Substitutions in a minibinder against an Fe-S metabolism associated domain-containing protein

The binder covers a surface of the target, an Fe-S metabolism associated domain-containing protein, where strands and neighboring helices present nonpolar side chains and threonines, bordered by charged residues.

Target sequence: MGGMTDQPAPMPVLADLQEEYEFLDADDRYRLLIDLGRGLEDMPDALKTDTTLVRGCSAAVWVYPTVLDDGRLHFLADSNAAITKGIIALVLLTVQDRAPAEIGATDIEGALAPFDLKNQLSSNRTQGIPNMIALIRETAARYA

Starting binder, 71 residues: QEEDELDEEAFEALMVLQAAIAESDNKEGFKEFLKENKGGLFSEEELETLVANFDERKEIHLEIRRRRRRQ

Predicted complex (target, then binder):
Amino acid sequence: MGGMTDQPAPMPVLADLQEEYEFLDADDRYRLLIDLGRGLEDMPDALKTDTTLVRGCSAAVWVYPTVLDDGRLHFLADSNAAITKGIIALVLLTVQDRAPAEIGATDIEGALAPFDLKNQLSSNRTQGIPNMIALIRETAARYA
Amino acid sequence: QEEDELDEEAFEALMVLQAAIAESDNKEGFKEFLKENKGGLFSEEELETLVANFDERKEIHLEIRRRRRRQ
Repeated sequence: MGGMTDQPAPMPVLADLQEEYEFLDADDRYRLLIDLGRGLEDMPDALKTDTTLVRGCSAAVWVYPTVLDDGRLHFLADSNAAITKGIIALVLLTVQDRAPAEIGATDIEGALAPFDLKNQLSSNRTQGIPNMIALIRETAARYA
Repeated sequence: QEEDELDEEAFEALMVLQAAIAESDNKEGFKEFLKENKGGLFSEEELETLVANFDERKEIHLEIRRRRRRQ
């Protein structure tokens, strides 16, 4: 609602998801993440290469950053695991189509903390998410 | 020890690839860009694959920009 916290640029979709997620049991949380991943923007196979592959993930994760005409960053990403696609979608909700300075100022881990991914999912499912976040931050730093 | 250097090298390769797709109008320019900007990050086999796929990747890049253009 109006008057939310002093956090950088509001993420209303993430806030709505958090409200729903908090009241779900473990199975329904998992299904919500799967459904979120189904909505992830398509990443054409031509962009899935050894160069776009994120190291340190148990599932395959690819990320392709690009710079839009107005300087905002846009990320295409995908995974071969449905639950991991959902986690990717959460991460991208925090940074997609924002200016590099906005991304650099975003507390991505803080925005994701309410989803409790490490306690809710096995460690193998969340392994590599810090590497994806680091990649996003380094990309933002490069273009700031 | 292996994480630090490999992570930085992988990130640089990704940044060079993204820039090469953005800056290049054709396969020859793309290949030259990669060679001039840390070409040692890519093996010859990788370069051949990257060049072969350039046209499709350039089209994707241009489509992203067009679809995300602010009104």

Binder helix 1 lies against target T51, Y64, P65 and the helical stretch from L135 to Y143. Helix 3 runs from target A46 across the strands toward the loop bearing target D69 and D70. All structures here are modeled, and every effect on binding is a prediction rather than a measurement. Each mutant is compared with its parent, the best design so far. Residues belong to the binder unless assigned to the target.

(1) L6→E replaces a loop leucine that has no persistent contact with the target. The mutant's predicted association is on par with the parent's. The glutamate also finds no partner, which probably explains the indifference, and the parent is retained.

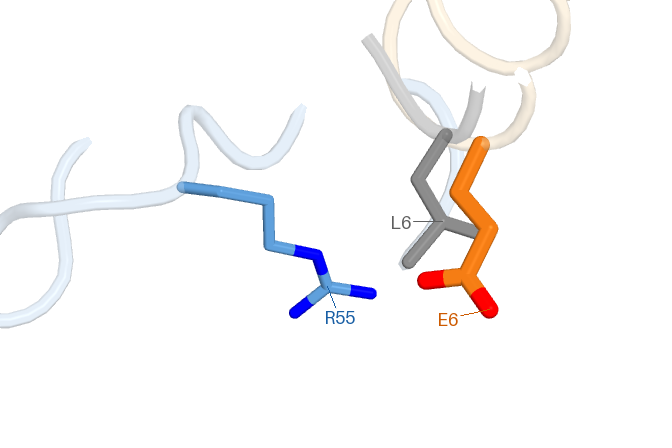
L6→E near target R55, with the old side chain gray, the new one orange and target residues blue. Dashes in these pictures mark polar contacts in a single prediction; the text follows the consensus of the predictions, so the two can differ.

(2) R68→Y replaces a helix 3 arginine that forms salt bridges with target E41 and D97 and rests against target L68 and H74. The substitution is highly beneficial for predicted binding, and this mutant becomes the parent. Tyrosine lies against target P8, E41, L68 and H74, hydrogen-bonds to target E41 and preserves a backbone hydrogen bond to target R72. A ring that covers more surface while still engaging the carboxylate seems to outweigh the lost salt bridges and reduced contact elsewhere with target T66 and A46.

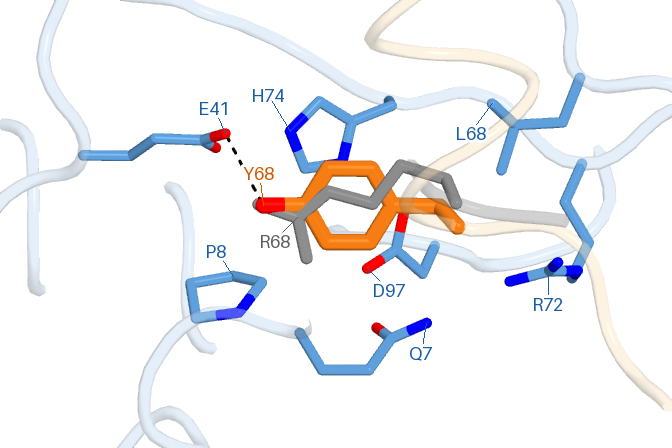
R68→Y with target P8, E41, L68, R72, H74 and D97.

(3) H61→D alters a helix 3 histidine that only grazes target T66. Computed affinity stays at the parent's level. Aspartate hydrogen-bonds to target Y64 and T66, but the cost of stripping water from its charge may cancel the gain.

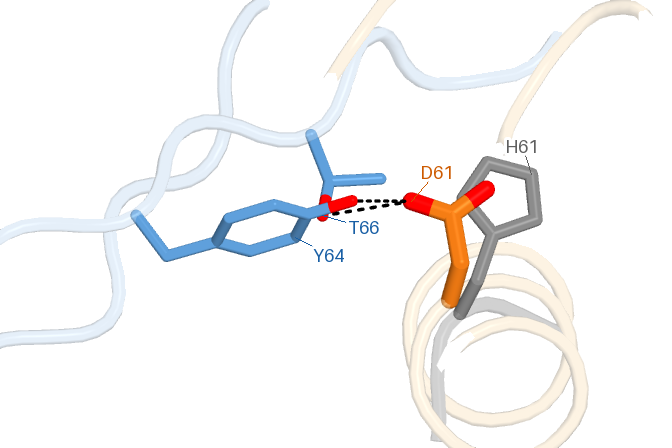
H61→D with target Y64 and T66.

(4) M15→K replaces a helix 1 methionine lying against target T139 and R142. Computationally, the mutant binds far less favorably than the parent. Lysine loses the threonine contact and remains beside target R142, suggesting that a positive charge is a poor replacement for nonpolar packing next to this arginine.

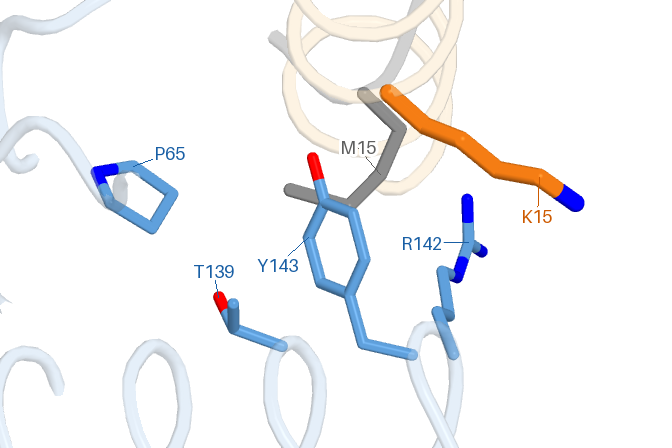
M15→K with target P65, T139, R142 and Y143.

(5) L14→F changes a helix 1 leucine seated among target T52, P65 and L135. Modeled association is disfavored relative to the parent. Phenylalanine keeps these partners and adds target T51, but R57 loses its hydrogen bond to the backbone of target A46. The larger ring may shift how the binder sits.

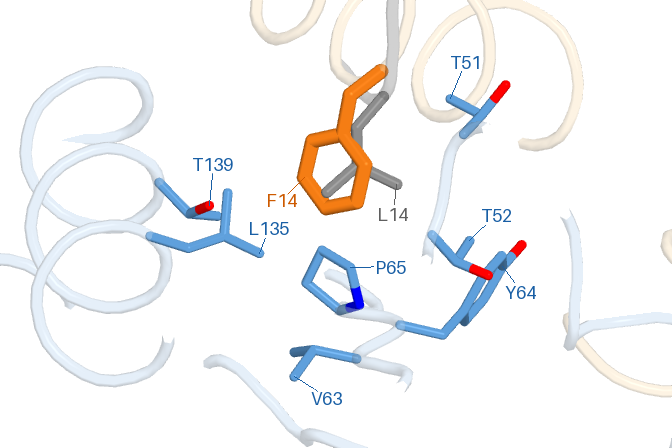
L14→F with target T51, T52, P65 and L135.

(6) L14→Y replaces the same leucine, again beside target T52, P65 and L135. The substitution is harmful to predicted binding. Tyrosine touches and hydrogen-bonds to target T139 but gives up target T52. Both aromatic results suggest that this site fits a smaller, branched side chain better than a flat ring.

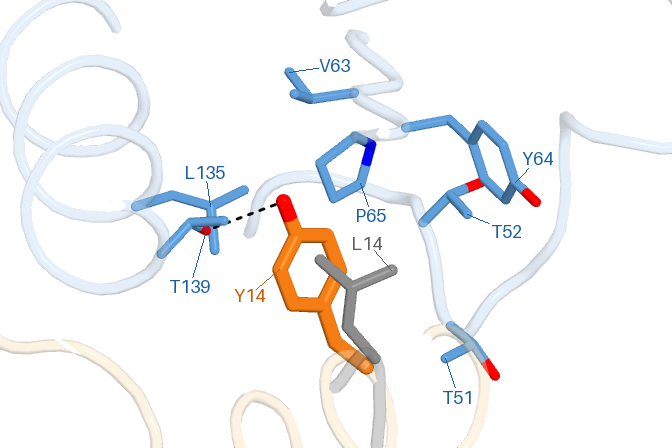
L14→Y with target T52, P65, L135 and T139.

(7) Y68→E removes the tyrosine that contacts target P8, L68 and H74 and hydrogen-bonds to target E41. Expected affinity falls far below the parent's. Glutamate merely brushes target L68 and R72. Loss of the ring's packing is a likely cause, perhaps compounded by placing an acid near target E41 and D97.

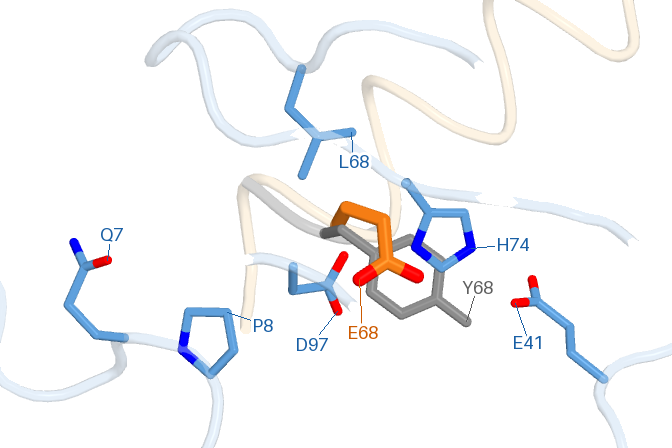
Y68→E with target P8, E41, L68, H74 and D97.

(8) R69→Y replaces an arginine in the C-terminal loop that forms a salt bridge with target D69. In the model, the mutant binds much less favorably than the parent. Tyrosine touches and hydrogen-bonds to that aspartate, but the charge pairing is gone, and Y68 loses its hold on target E41. Either loss could contribute.

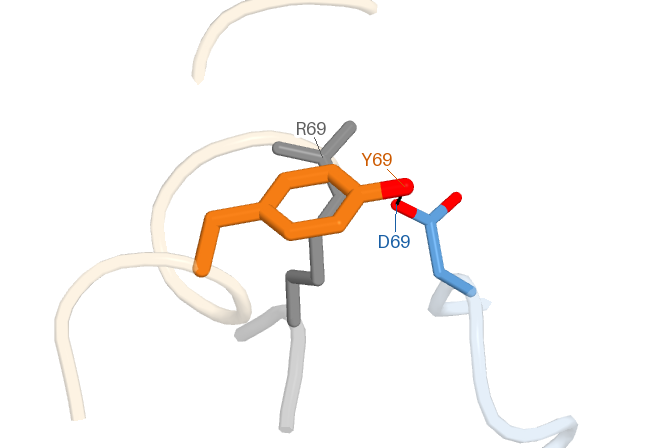
R69→Y with target D69, the parent binder superimposed on the mutant's pose.

(9) Y68→L exchanges the ring lying among target P8, E41, L68 and H74 for an aliphatic side chain. Predicted association is strongly disfavored relative to the parent. The new leucine reaches only target L68, so hydrophobicity alone appears insufficient at this position.

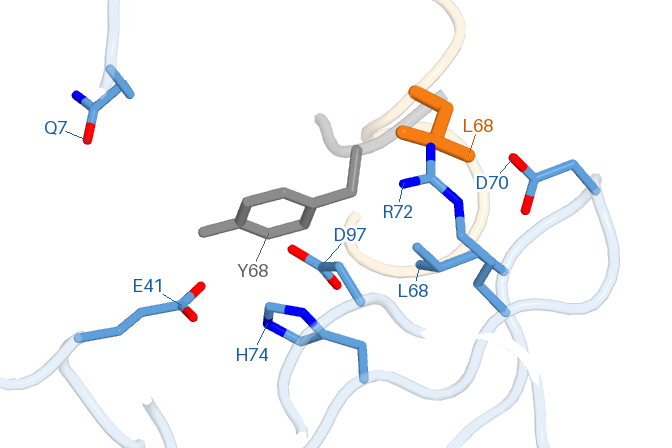
Binder Y68→L with target E41, L68, R72 and H74.

(10) R65→V replaces a helix 3 arginine that leans on target L68 and D69 and pairs with the latter's charge. The substitution is inconsequential for computed binding. Valine still touches target D69, and the salt bridge may be dispensable because R69 pairs with the same aspartate.

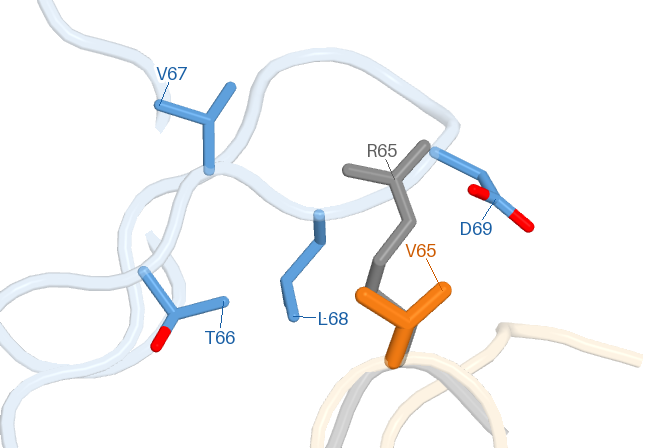
R65→V with target T66, V67, L68 and D69.

(11) D7→S alters a loop aspartate in marginal contact with target R55. Predicted affinity drops below the parent's. Serine has no lasting target contact, and M15 no longer rests on target T139. A lost attraction to the arginine might contribute, although so faint an original contact makes this uncertain.

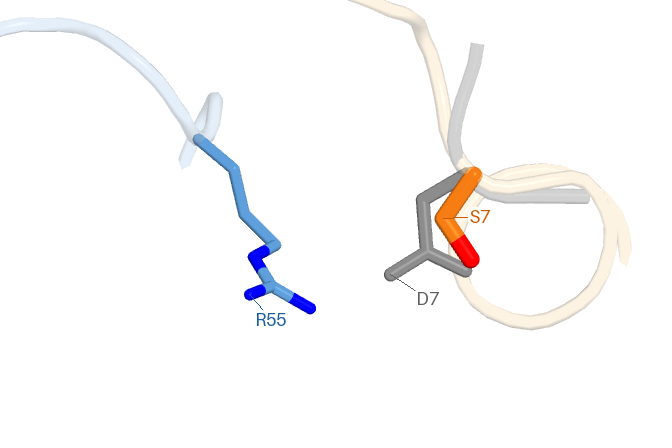
D7→S with target R55.

(12) D4→T changes an N-terminal loop residue with no stable partner on the target. The mutant is computed to bind comparably to the parent. Threonine meets target P130, but this peripheral contact apparently adds little.

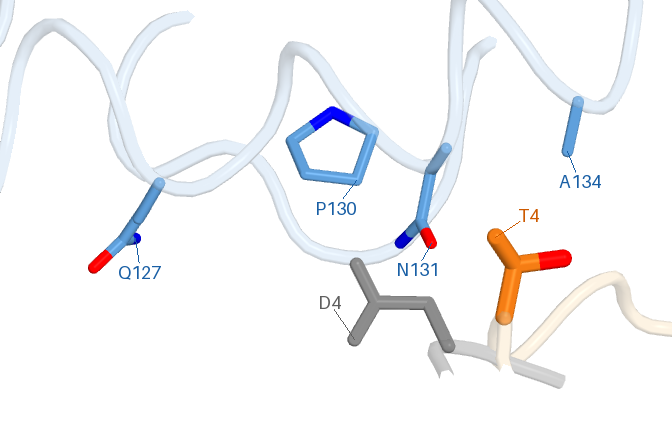
D4→T with target Q127, P130, N131 and A134.

(13) E63→Y replaces a helix 3 glutamate that makes no consistent target contact. Modeled association is heavily disfavored relative to the parent. Tyrosine makes none either, so direct contacts do not explain the result. The effect may be indirect, since R67 loses its salt bridge with target E41, I64 its contact with target T66, and R65 its contact with target L68.

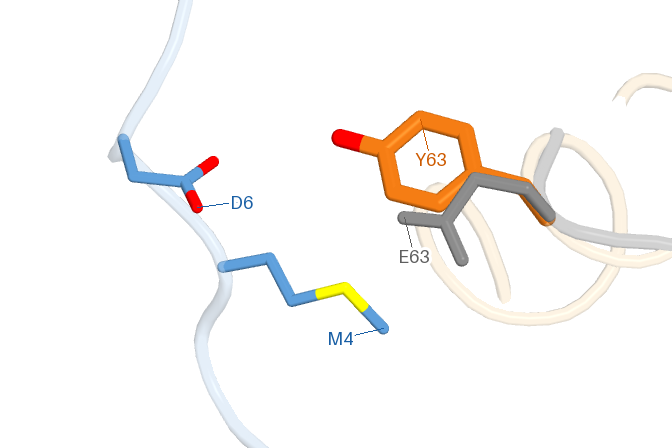
E63→Y with target M4 and D6.

(14) A10→G removes a helix 1 methyl group that skims target R55. The substitution makes no appreciable difference to predicted binding. Glycine is only in glancing contact with target T51, consistent with a minor role for this position.

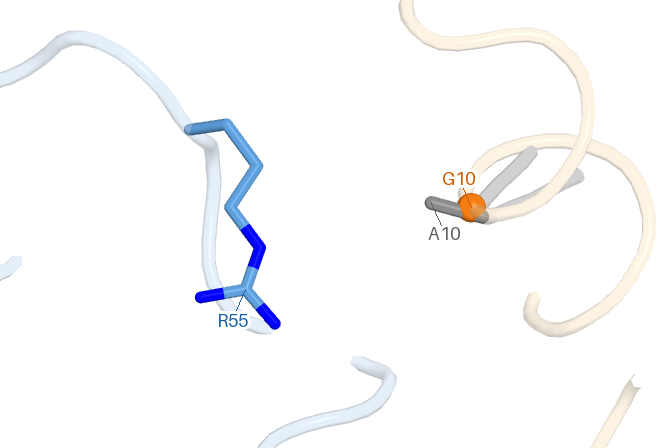
A10→G with target R55.

(15) E56→P replaces a helix 3 glutamate resting against target A46. Expected affinity falls sharply from the parent's level. The mutant cannot be placed reliably on the target, so its contacts are unknown. Proline lacks the backbone amide hydrogen used in helical bonding and may distort helix 3.

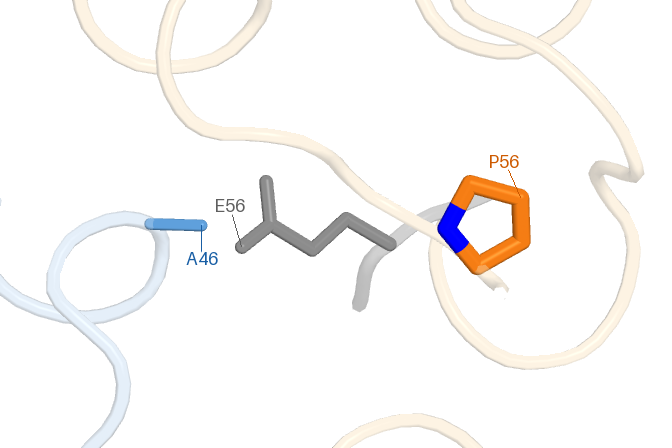
E56→P with target A46.

(16) Y68→F removes the hydroxyl from the tyrosine that hydrogen-bonds to target E41 and touches target P8, L68 and H74. Computationally, the mutant binds far less favorably than the parent. Phenylalanine keeps target L68 and H74 but loses target P8 and E41 and the backbone bond to target R72. The hydroxyl therefore appears to hold the whole residue in place.

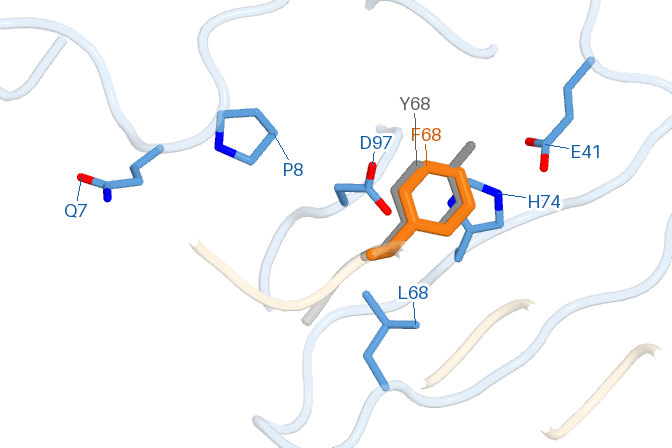
Y68→F with target P8, E41, L68 and H74.

(17) Q18→A shortens a helix 1 glutamine that lies against target Y64 and hydrogen-bonds to target Y143. Predicted association is favored over the parent's, and this mutant becomes the new parent. Alanine retains the contact with target Y64 but forfeits the hydrogen bond. Elsewhere, R70 gains a salt bridge with target D70, while R65 loses some packing. A small, helix-favoring residue may fit more easily than a flexible polar one, although the contacts do not establish the cause.

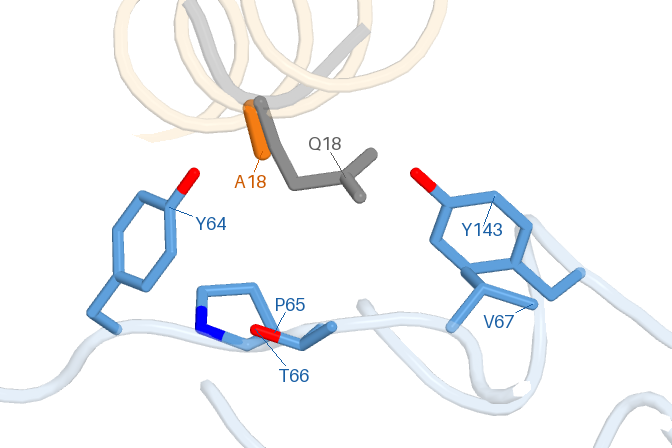
Q18→A with target Y64, P65, T66 and Y143.

(18) D7→M replaces the loop aspartate at the fringe of target R55. The substitution is neutral for predicted binding and is not carried forward. Methionine settles against that arginine while F11 loses contact with target L135. Its packing may compensate for removing the aspartate in a way that serine cannot.

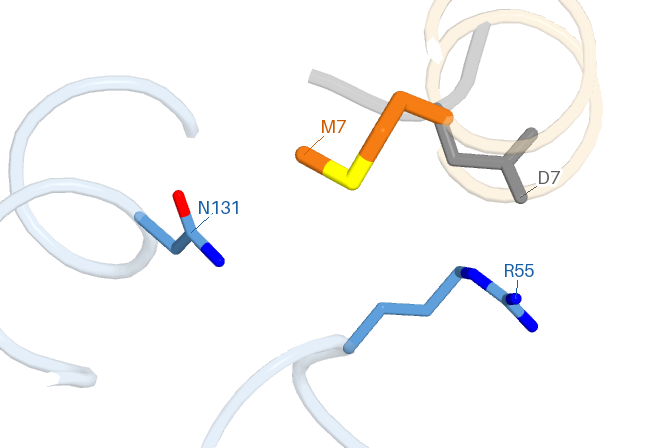
D7→M with target R55 and N131.

The best design carries Q18→A/R68→Y. It is predicted to bind far better than the starting binder, and its interface is modeled with confidence.

Final sequence: QEEDELDEEAFEALMVLAAAIAESDNKEGFKEFLKENKGGLFSEEELETLVANFDERKEIHLEIRRRYRRQ

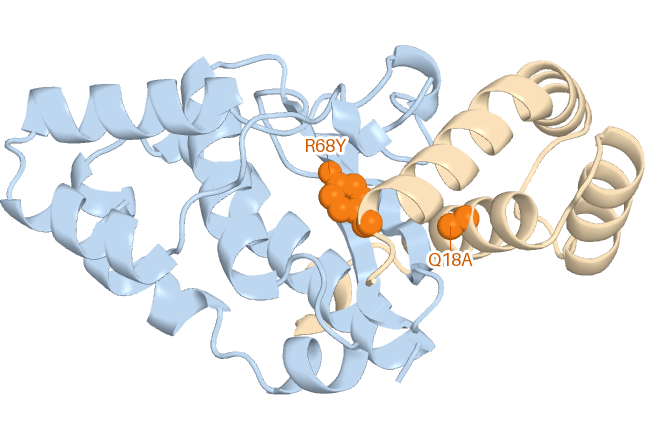
The final complex, with the target pale blue, the binder pale orange and the Q18→A/R68→Y side chains as orange spheres.

The predictions favor a binder that presents two helices to this target. On helix 3, the clearest preference is tyrosine at position 68, with its ring against target L68 and H74 and its hydroxyl at target E41; arginine, glutamate, leucine and phenylalanine all fare much worse. In the adjoining loop, arginine at 69, paired with target D69, is strongly preferred to tyrosine. On helix 1, the models favor leucine over aromatics at 14, methionine over lysine at 15 and alanine over glutamine at 18. Nonpolar F11, L17, I21, I60 and I64, the hydrogen bond from R57, and salt bridges from E12, R67 and R70 also line the modeled interface, although none is tested by substitution.

The predictions argue against proline at 56, tyrosine at 63 and serine at 7, while tolerating methionine at 7 and the substitutions tried at 4, 6, 10, 61 and 65. They appear to reward side chains that fit without disturbing neighboring interactions more than they reward an added contact or hydrogen bond alone.